The target is a response regulator, or possibly one domain of it, from an unclassified member of the Halobacteriales. Its binding site combines two helical stretches and a loop, with nonpolar side chains bordered by charged ones.

Target sequence: MASTDQTRVLLADDQAEIRLMLEAKFRQEGYEITAVEDGRECLDVLTDENTELPDLVILDVMMPRVDGFRALREIRETHELSIPVVMLTSRDQEEDTVRALDAGVTEYVTKPFSPRELIARLDRHL

The starting design is an 84-residue minibinder: PSKLYRIVYTIIYFIIADIVYDIISEIVDIIFKIFGLDKEEDAEEKKFELREYLFSPKKEELIEIGDKLANEVVKFLRENLGVN

Co-folded model of the target and the binder:
């Protein structure tokens, strides 16, 4: 088993351009990042007994099959994980803030965002 | 907006917003060092606060710049390179 000091991040977002660019930026900044396309894949990674848990999860709100809110609820309630979760939201979904707070979100970041801004915000929770 | 526009806009915004954020971050670091503020217990939190204070007002301008550039890039791709 290889040992690493890298902070591990799991990203779930269905936009390929976001996954590609965030993977590159986070790796450049020294993070180990795994990017998946939806909430189901995110939960599969979190529940895989053969992988180490990430130190932080980034969830897009709008994803196919299992959306960000459902994924967050399963993380907190079904699997009882306290891993910091940062959600990526659009500006037009302010009423979702109460839902996310009730479900245990750590922080919100609105789209569009800079990768540097995202890293600076999430680093406060590591 | 089209899929092509969304992809181009995201690339453009990620790049230009990061450049601006990095410039602001470097300015904040230099200010803190010159004035000895980097030695304070809460220096990293105060740097973060100043970076956000300086960057937040720029987001609307960057959104507008990104939109203008993305429209020009998309126009060129469609008209000159046959991308759809």
């Amino acid at each position: 088993m290889a040992s690493t000091d890298q902070t591990r991040v799991l990203l779930a977002d269905d936009q390929a351009e976001i996954r590609l660019m965030l993977e590159a930026k986070f790796r450049q900044e020294g993070y180990e990042i795994t990017a998946v396309e939806d909430g189901r894949e995110c939960l599969d990674v979190l529940t895989d007994e053969n992988t180490e848990l990430p130190d932080l999860v980034i969830l897009d709100v709008m994803m196919p099959r299992v959306d960000g809110f459902r994924a967050l609820r399963e993380i907190r309630e079904t699997h009882e994980l306290s891993i910091p979760v940062v959600m990526l939201t659009s500006r037009d979904q302010e009423e979702d803030t109460v839902r996310a707070l009730d479900a245990g979100v750590t922080e919100y970041v609105t789209k569009p965002f800079s990768p540097r801004e995202l890293i600076a915000r999430l680093d406060r929770h590591l | 907006p089209s899929k092509l526009y969304r992809i181009v806009y995201t690339i453009i915004y990620f790049i230009i917003a990061d450049i601006v954020y990095d410039i602001i971050s470097e300015i904040v670091d230099i200010i803190f060092k010159i004035f000895g503020l980097d030695k304070e217990e809460d220096a990293e939190e105060k740097k973060f606060e100043l970076r956000e204070y300086l960057f937040s007002p720029k987001k609307e301008e960057l959104i507008e710049i990104g939109d203008k550039l993305a429209n020009e890039v998309v126009k060129f791709l469609r008209e000159n390179l046959g991308v759809n």

All structures and binding effects described here are inferred by computation, and none is measured. Each round mutates the template, meaning the best binder so far, whose first and second helices face the target.

In round 1, the predicted effect of p.Phe14Tyr, p.Glu45Arg, p.Phe48Tyr and p.Phe55Leu is a large decrease in binding. Binder Phe14 lies among the target's Met21, Leu22, Phe113 and Pro115; tyrosine loses Leu22, perhaps because its hydroxyl suits this greasy patch poorly. On the second helix, Tyr48 loses target Ala120 and Arg121, Leu55 only grazes target Glu117, and Arg45 finds no lasting partner. Two salt bridges elsewhere also disappear.

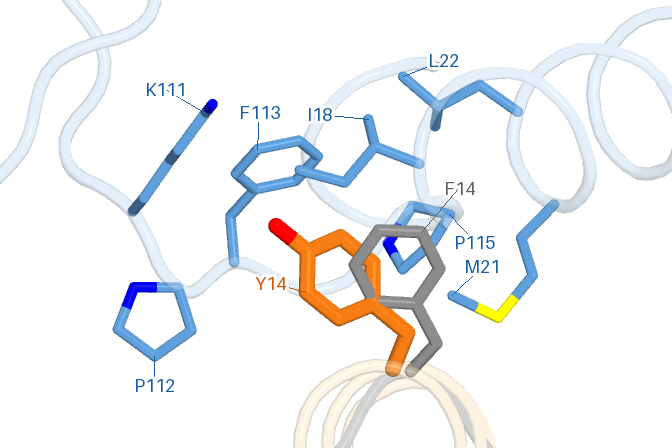
Mutation p.Phe14Tyr, with the old side chain gray, the new one orange, and target residues including Met21, Leu22 and Phe113 blue. In every panel, a dashed line is a polar contact in that particular model; the text follows the consensus of the predictions, so the two can differ.

Round 2 brings p.Ala17Ser, p.Lys59Arg, p.Lys68Glu and p.Val83Ile, which in this model leave binding about the same. Binder Ser17 rests against target Ser114 as alanine does, and Arg59 keeps the salt bridge to target Glu117, though near the like charge of Arg121. Binder positions 68 and 83 make no stable contact. The template stays.

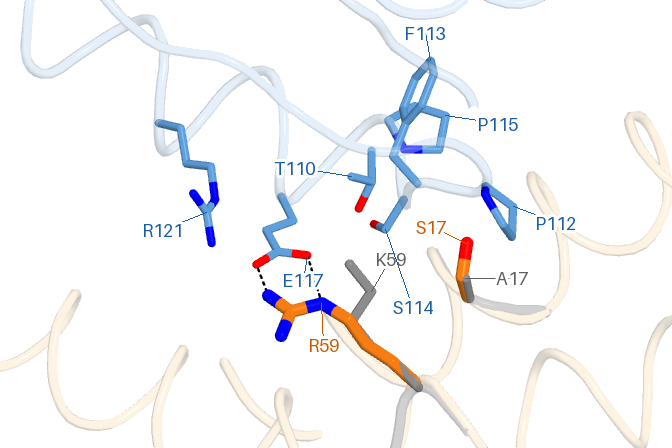
Mutations p.Lys59Arg and p.Ala17Ser, with target Ser114, Glu117 and Arg121.

In round 3, p.Ala17Lys, p.Asp18Gly and p.Tyr21Phe are predicted to be a major setback. The variant cannot be placed reliably on the target, so only the old contacts offer clues. Binder Asp18 pairs with target Lys25 and hydrogen-bonds to Ser114 and the Arg116 backbone. Glycine cannot supply that network and tends to destabilize helices, which may contribute.

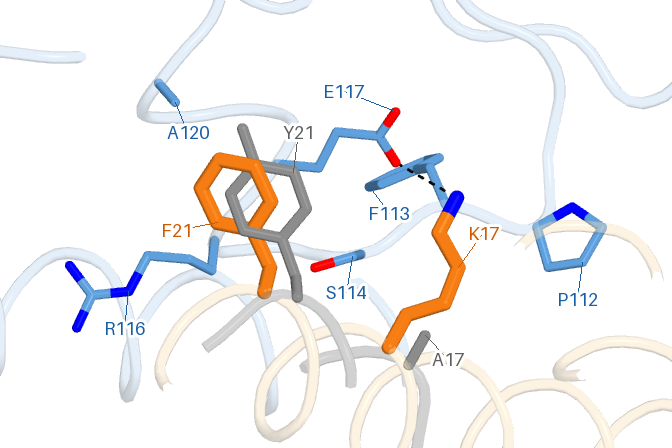
Mutations p.Tyr21Phe and p.Ala17Lys, with target Ser114, Arg116 and Glu117.

For round 4, with p.Thr10Tyr, p.Asp22Pro, p.Phe55Val and p.Lys59Arg, the computation gives much weaker binding. Again no trustworthy arrangement emerges. Proline removes the binder carboxylate that pairs with target Arg116 and may distort the first helix, while tyrosine may be too bulky where binder Thr10 meets target Glu17.

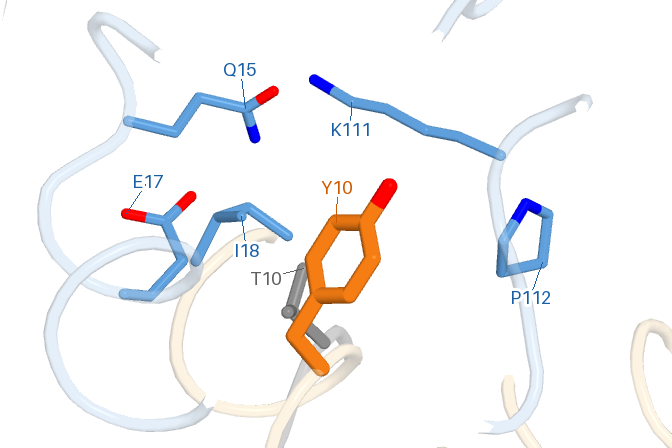
Mutation p.Thr10Tyr, with target Gln15, Glu17 and Ile18.

After p.Tyr13His, p.Asp18Glu and p.Lys59Arg in round 5, modelled binding is worse than the template's. The binder's smaller His13 keeps target Pro112 but loses Phe113, whereas Glu18 reproduces the aspartate's contacts. Despite some gains nearby, binder Ile11 parts from target Met21 and binder Phe14 from target Leu22, suggesting a cost in nonpolar packing.

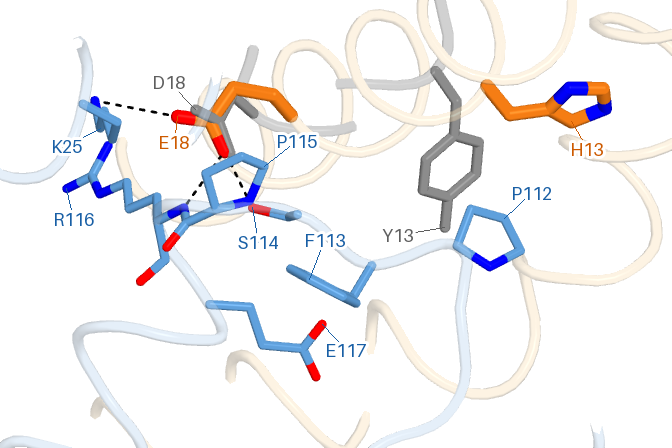
Mutations p.Asp18Glu and p.Tyr13His, with target Lys25, Pro112 and Phe113.

Swapping in p.Arg6Glu, p.Ile11Val, p.Tyr21His and p.Phe48Trp in round 6 is expected to make a weaker binder. Reversing the charge at binder position 6 removes a salt bridge to target Glu17. Binder Trp48 gains a hydrogen bond to the target's Ala120 backbone but gives up Arg121, while Val11 and His21 retain their predecessors' partners. Either loss could matter.

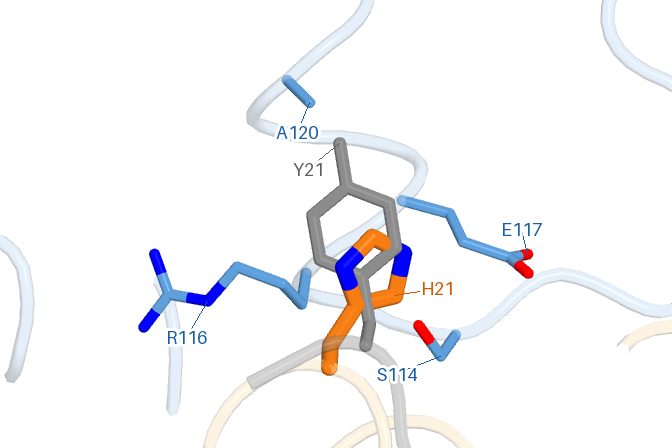
Mutation p.Tyr21His, with target Arg116 and Glu117.

In round 7, the predicted effect of p.Phe14Trp and p.Ile63Glu is a decrease in binding. The contacts do not readily explain it: binder Trp14 adds target Ile18 and a hydrogen bond to the Phe113 backbone, and binder Glu63 gains a salt bridge to target Arg91. Accommodating the larger ring, or a charge against target Pro112, may cost more than these additions return.

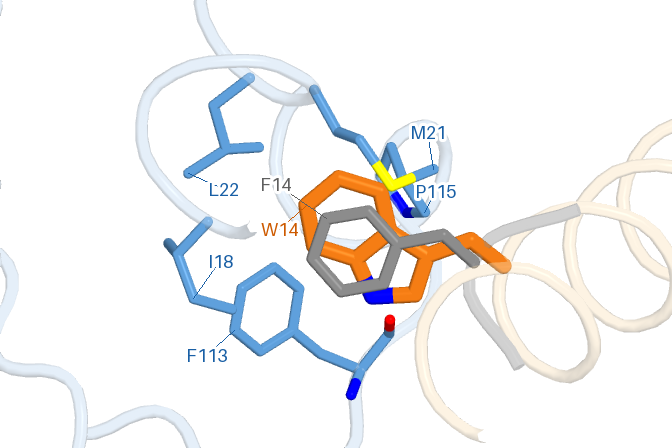
Mutation p.Phe14Trp, with target Ile18, Met21, Leu22, Phe113 and Pro115.

Round 8 introduces p.Ala17Leu, p.Phe55Leu and p.Glu60Tyr, and in this model the binder appears worse at binding. Its Leu17 spreads onto target Pro112 and Phe113, possibly crowding its neighbours, since binder Tyr13 loses target Phe113 and binder Phe14 loses target Leu22. Leu55 still meets target Glu117, but Tyr60 forfeits the salt bridge to target Arg91.

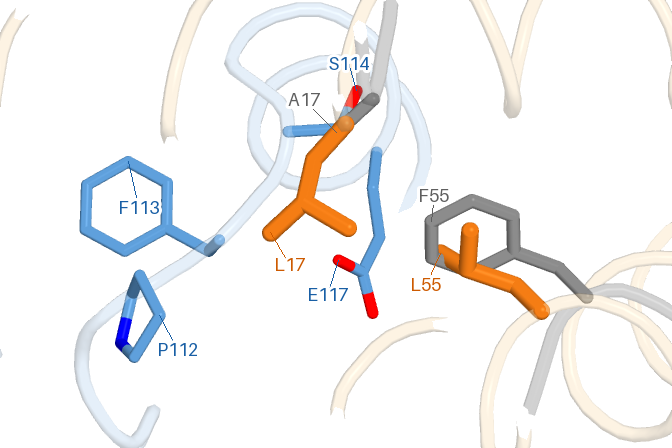
Mutations p.Ala17Leu and p.Phe55Leu, with target Pro112, Phe113, Ser114 and Glu117.

In round 9, p.Tyr9Leu, p.Phe14Met, p.Asp18Glu and p.Phe55Met are a predicted setback. Binder Met14 and Glu18 preserve the existing contacts. However, Leu9 no longer reaches target Pro112, and Met55 only brushes the target. Aromatic rings stack well on proline, so losing the ring at binder position 9 is a plausible cause.

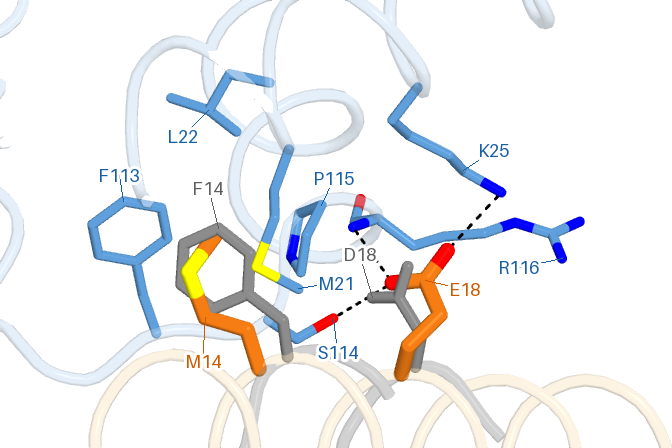
Mutations p.Asp18Glu and p.Phe14Met, with target Met21, Leu22, Lys25 and Ser114.

For p.Glu52Leu and p.Lys59Arg in round 10, the computation gives tighter binding. Binder Glu52 pairs with target Arg121 but lies near the like charge of Glu117; leucine gives up the pairing and packs against Glu117 without repulsion. Binder Arg59 trades its predecessor's salt bridge to target Glu117 for a hydrogen bond to the Pro112 backbone. Earlier variants carrying Arg59 bring no gain, which hints at Leu52 or the combination. Both mutations enter the template.

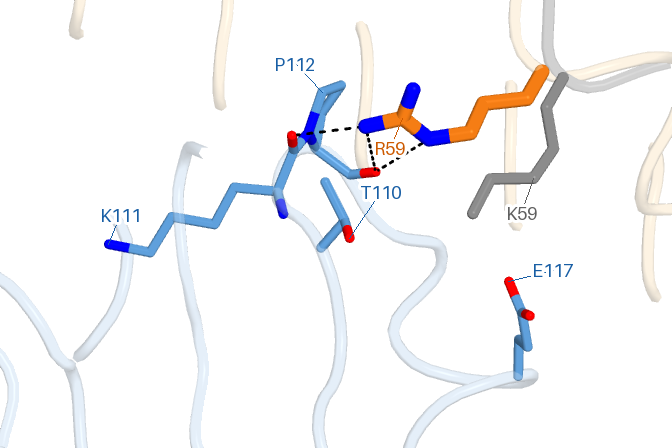
Mutation p.Lys59Arg, with target Lys111, Pro112 and Glu117.

After p.Tyr9Phe, p.Phe14Met, p.Ala17Ser and p.Phe55Met in round 11, modelled binding is better than the new template's. Binder Phe9 keeps a ring on target Pro112, Met14 occupies the same nonpolar patch, and Ser17 stays against target Ser114, although Met55 makes only faint contact. Binder Thr10, Ile11 and Ile15 gain packing on target Ile18, Glu17 and Met21, respectively, so the first helix may be seated more snugly. All four mutations carry forward.

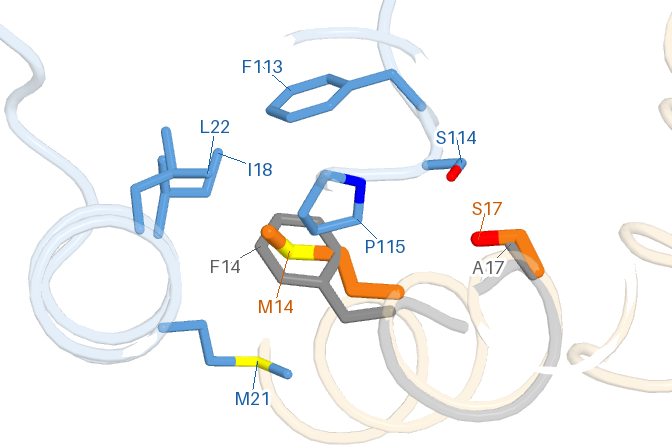
Mutations p.Phe14Met and p.Ala17Ser, with target Met21, Leu22, Phe113 and Ser114.

Swapping in p.Pro57Gln, p.Lys58Phe and p.Ile65Val in round 12 is expected to make a stronger binder. None of these positions touches the target steadily, before or after, so direct contacts offer no explanation. Removing a proline may regularize the second helix, where Leu52 gains target Arg121 and Arg59 loses its packing on target Pro112. This variant becomes the template.

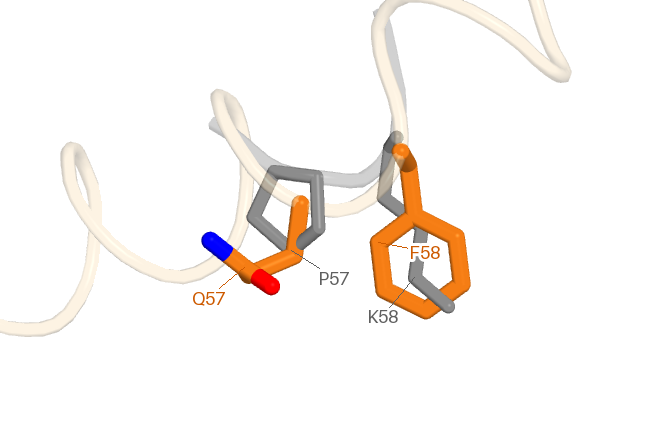
Mutations p.Pro57Gln and p.Lys58Phe, with no target residue near enough to draw.

In round 13, p.Tyr21Glu, p.Glu45Phe, p.Phe48Tyr and p.Met55His are predicted to be a severe setback. Binder Glu21 loses contact with target Glu117, plausibly through repulsion, and Phe45 replaces the template's salt bridge to target Arg124 with simple packing. Binder Tyr48 and Leu52 both lose target Arg121. A new hydrogen bond from His55 to target Glu117 apparently cannot compensate.

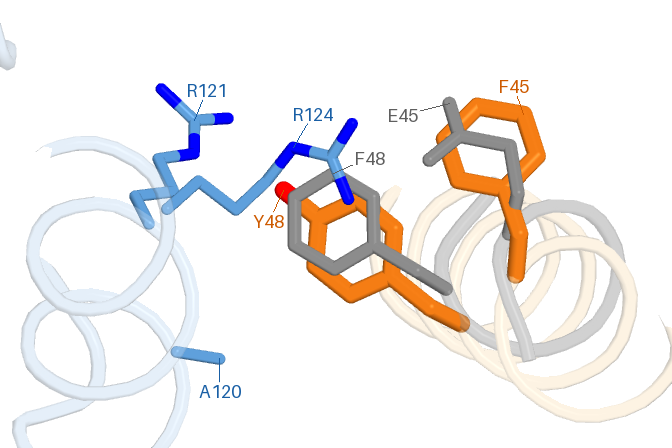
Mutations p.Phe48Tyr and p.Glu45Phe, with target Ala120, Arg121 and Arg124.

For p.Arg6Gln, p.Tyr21Lys and p.Glu60Met in round 14, the computation gives far weaker binding. Binder positions 6 and 60 have little or no target contact in this template. Lys21 still lies against target Arg116 and Glu117, but it replaces a broad ring with a positive charge beside an arginine, which may be unfavorable. Binder Glu45 also loses its bridge to target Arg124.

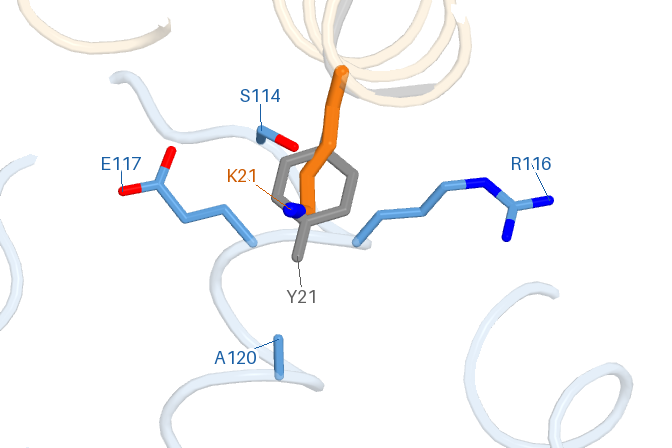
Mutation p.Tyr21Lys, with target Arg116 and Glu117.

After p.Ile7Val, p.Ile11Val and p.Tyr21Trp in round 15, modelled binding is on par with the template's. Binder Trp21 extends to target Ala120 and Val7 keeps target Glu17, but the shorter Val11 only skims target Glu17 and Met21. Gains and losses may cancel, and the template is unchanged.

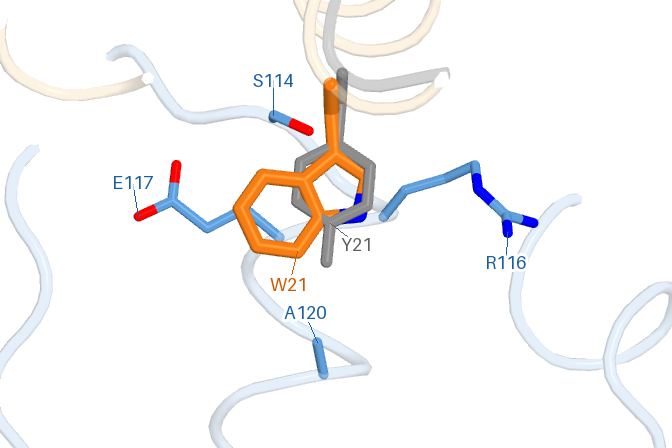
Mutation p.Tyr21Trp, with target Arg116, Glu117 and Ala120.

Swapping in p.Tyr13Phe, p.Asp18Glu and p.Met55Ser in round 16 is expected to make a much weaker binder. Its Phe13 keeps the tyrosine's partners, while Ser55 falls out of contact. Binder Glu18 forms salt bridges with target Lys25 and Arg116 but loses the hydrogen bonds to Ser114 and the Arg116 backbone. Glutamate keeps those bonds in rounds 5 and 9, so its fit seems to depend on the surrounding residues.

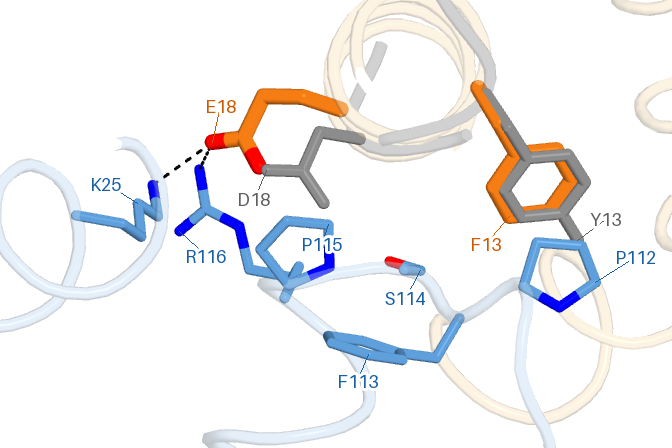
Mutations p.Asp18Glu and p.Tyr13Phe, with target Lys25, Phe113, Ser114 and Arg116.

The best design is the template from round 12, which carries p.Tyr9Phe, p.Phe14Met, p.Ala17Ser, p.Glu52Leu, p.Phe55Met, p.Pro57Gln, p.Lys58Phe, p.Lys59Arg and p.Ile65Val. It is predicted to bind far better than the starting design, and its interface is modelled with confidence.

Final sequence: PSKLYRIVFTIIYMIISDIVYDIISEIVDIIFKIFGLDKEEDAEEKKFELRLYLMSQFREELIEVGDKLANEVVKFLRENLGVN

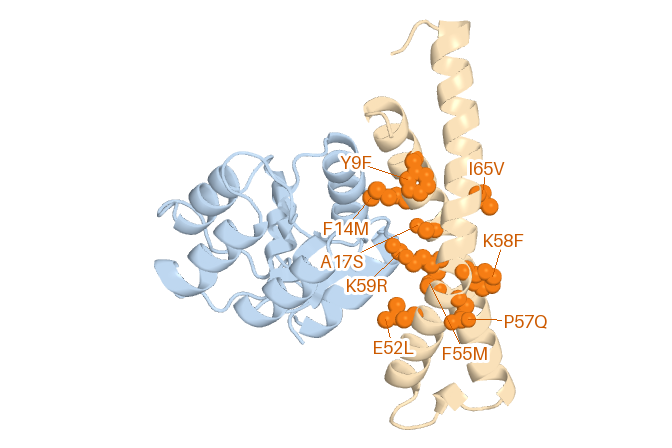
The final complex, with the target pale blue, the binder pale orange, and side chains that differ from the start as orange spheres.

The predictions favor a binder whose first helix lays aromatic rings at positions 9 and 13 against target Pro112, and a nonpolar side chain at 14, methionine or phenylalanine, among target Met21, Leu22, Phe113 and Pro115. Further along, they favor a small residue at 17, aspartate at 18 to link target Lys25, Ser114 and the Arg116 backbone, and a large aromatic at 21 across target Arg116 and Glu117. Binder Asp22 adds a salt bridge to target Arg116.

On the second helix, the favored binder has Glu45 paired with target Arg124, Phe48 and an uncharged Leu52 against target Arg121, Arg59 bonded to the target loop's backbone, and Ile63 on target Pro112. Positions outside the interface, such as 57, 58 and 65, also appear to matter collectively.

Binder changes to avoid, on these predictions, include tyrosine or tryptophan at 14, bulk at 17, glycine or glutamate at 18, a charge at 21, proline within a helix, and a larger ring at 48. Because every round combines mutations, each of these preferences remains an inference.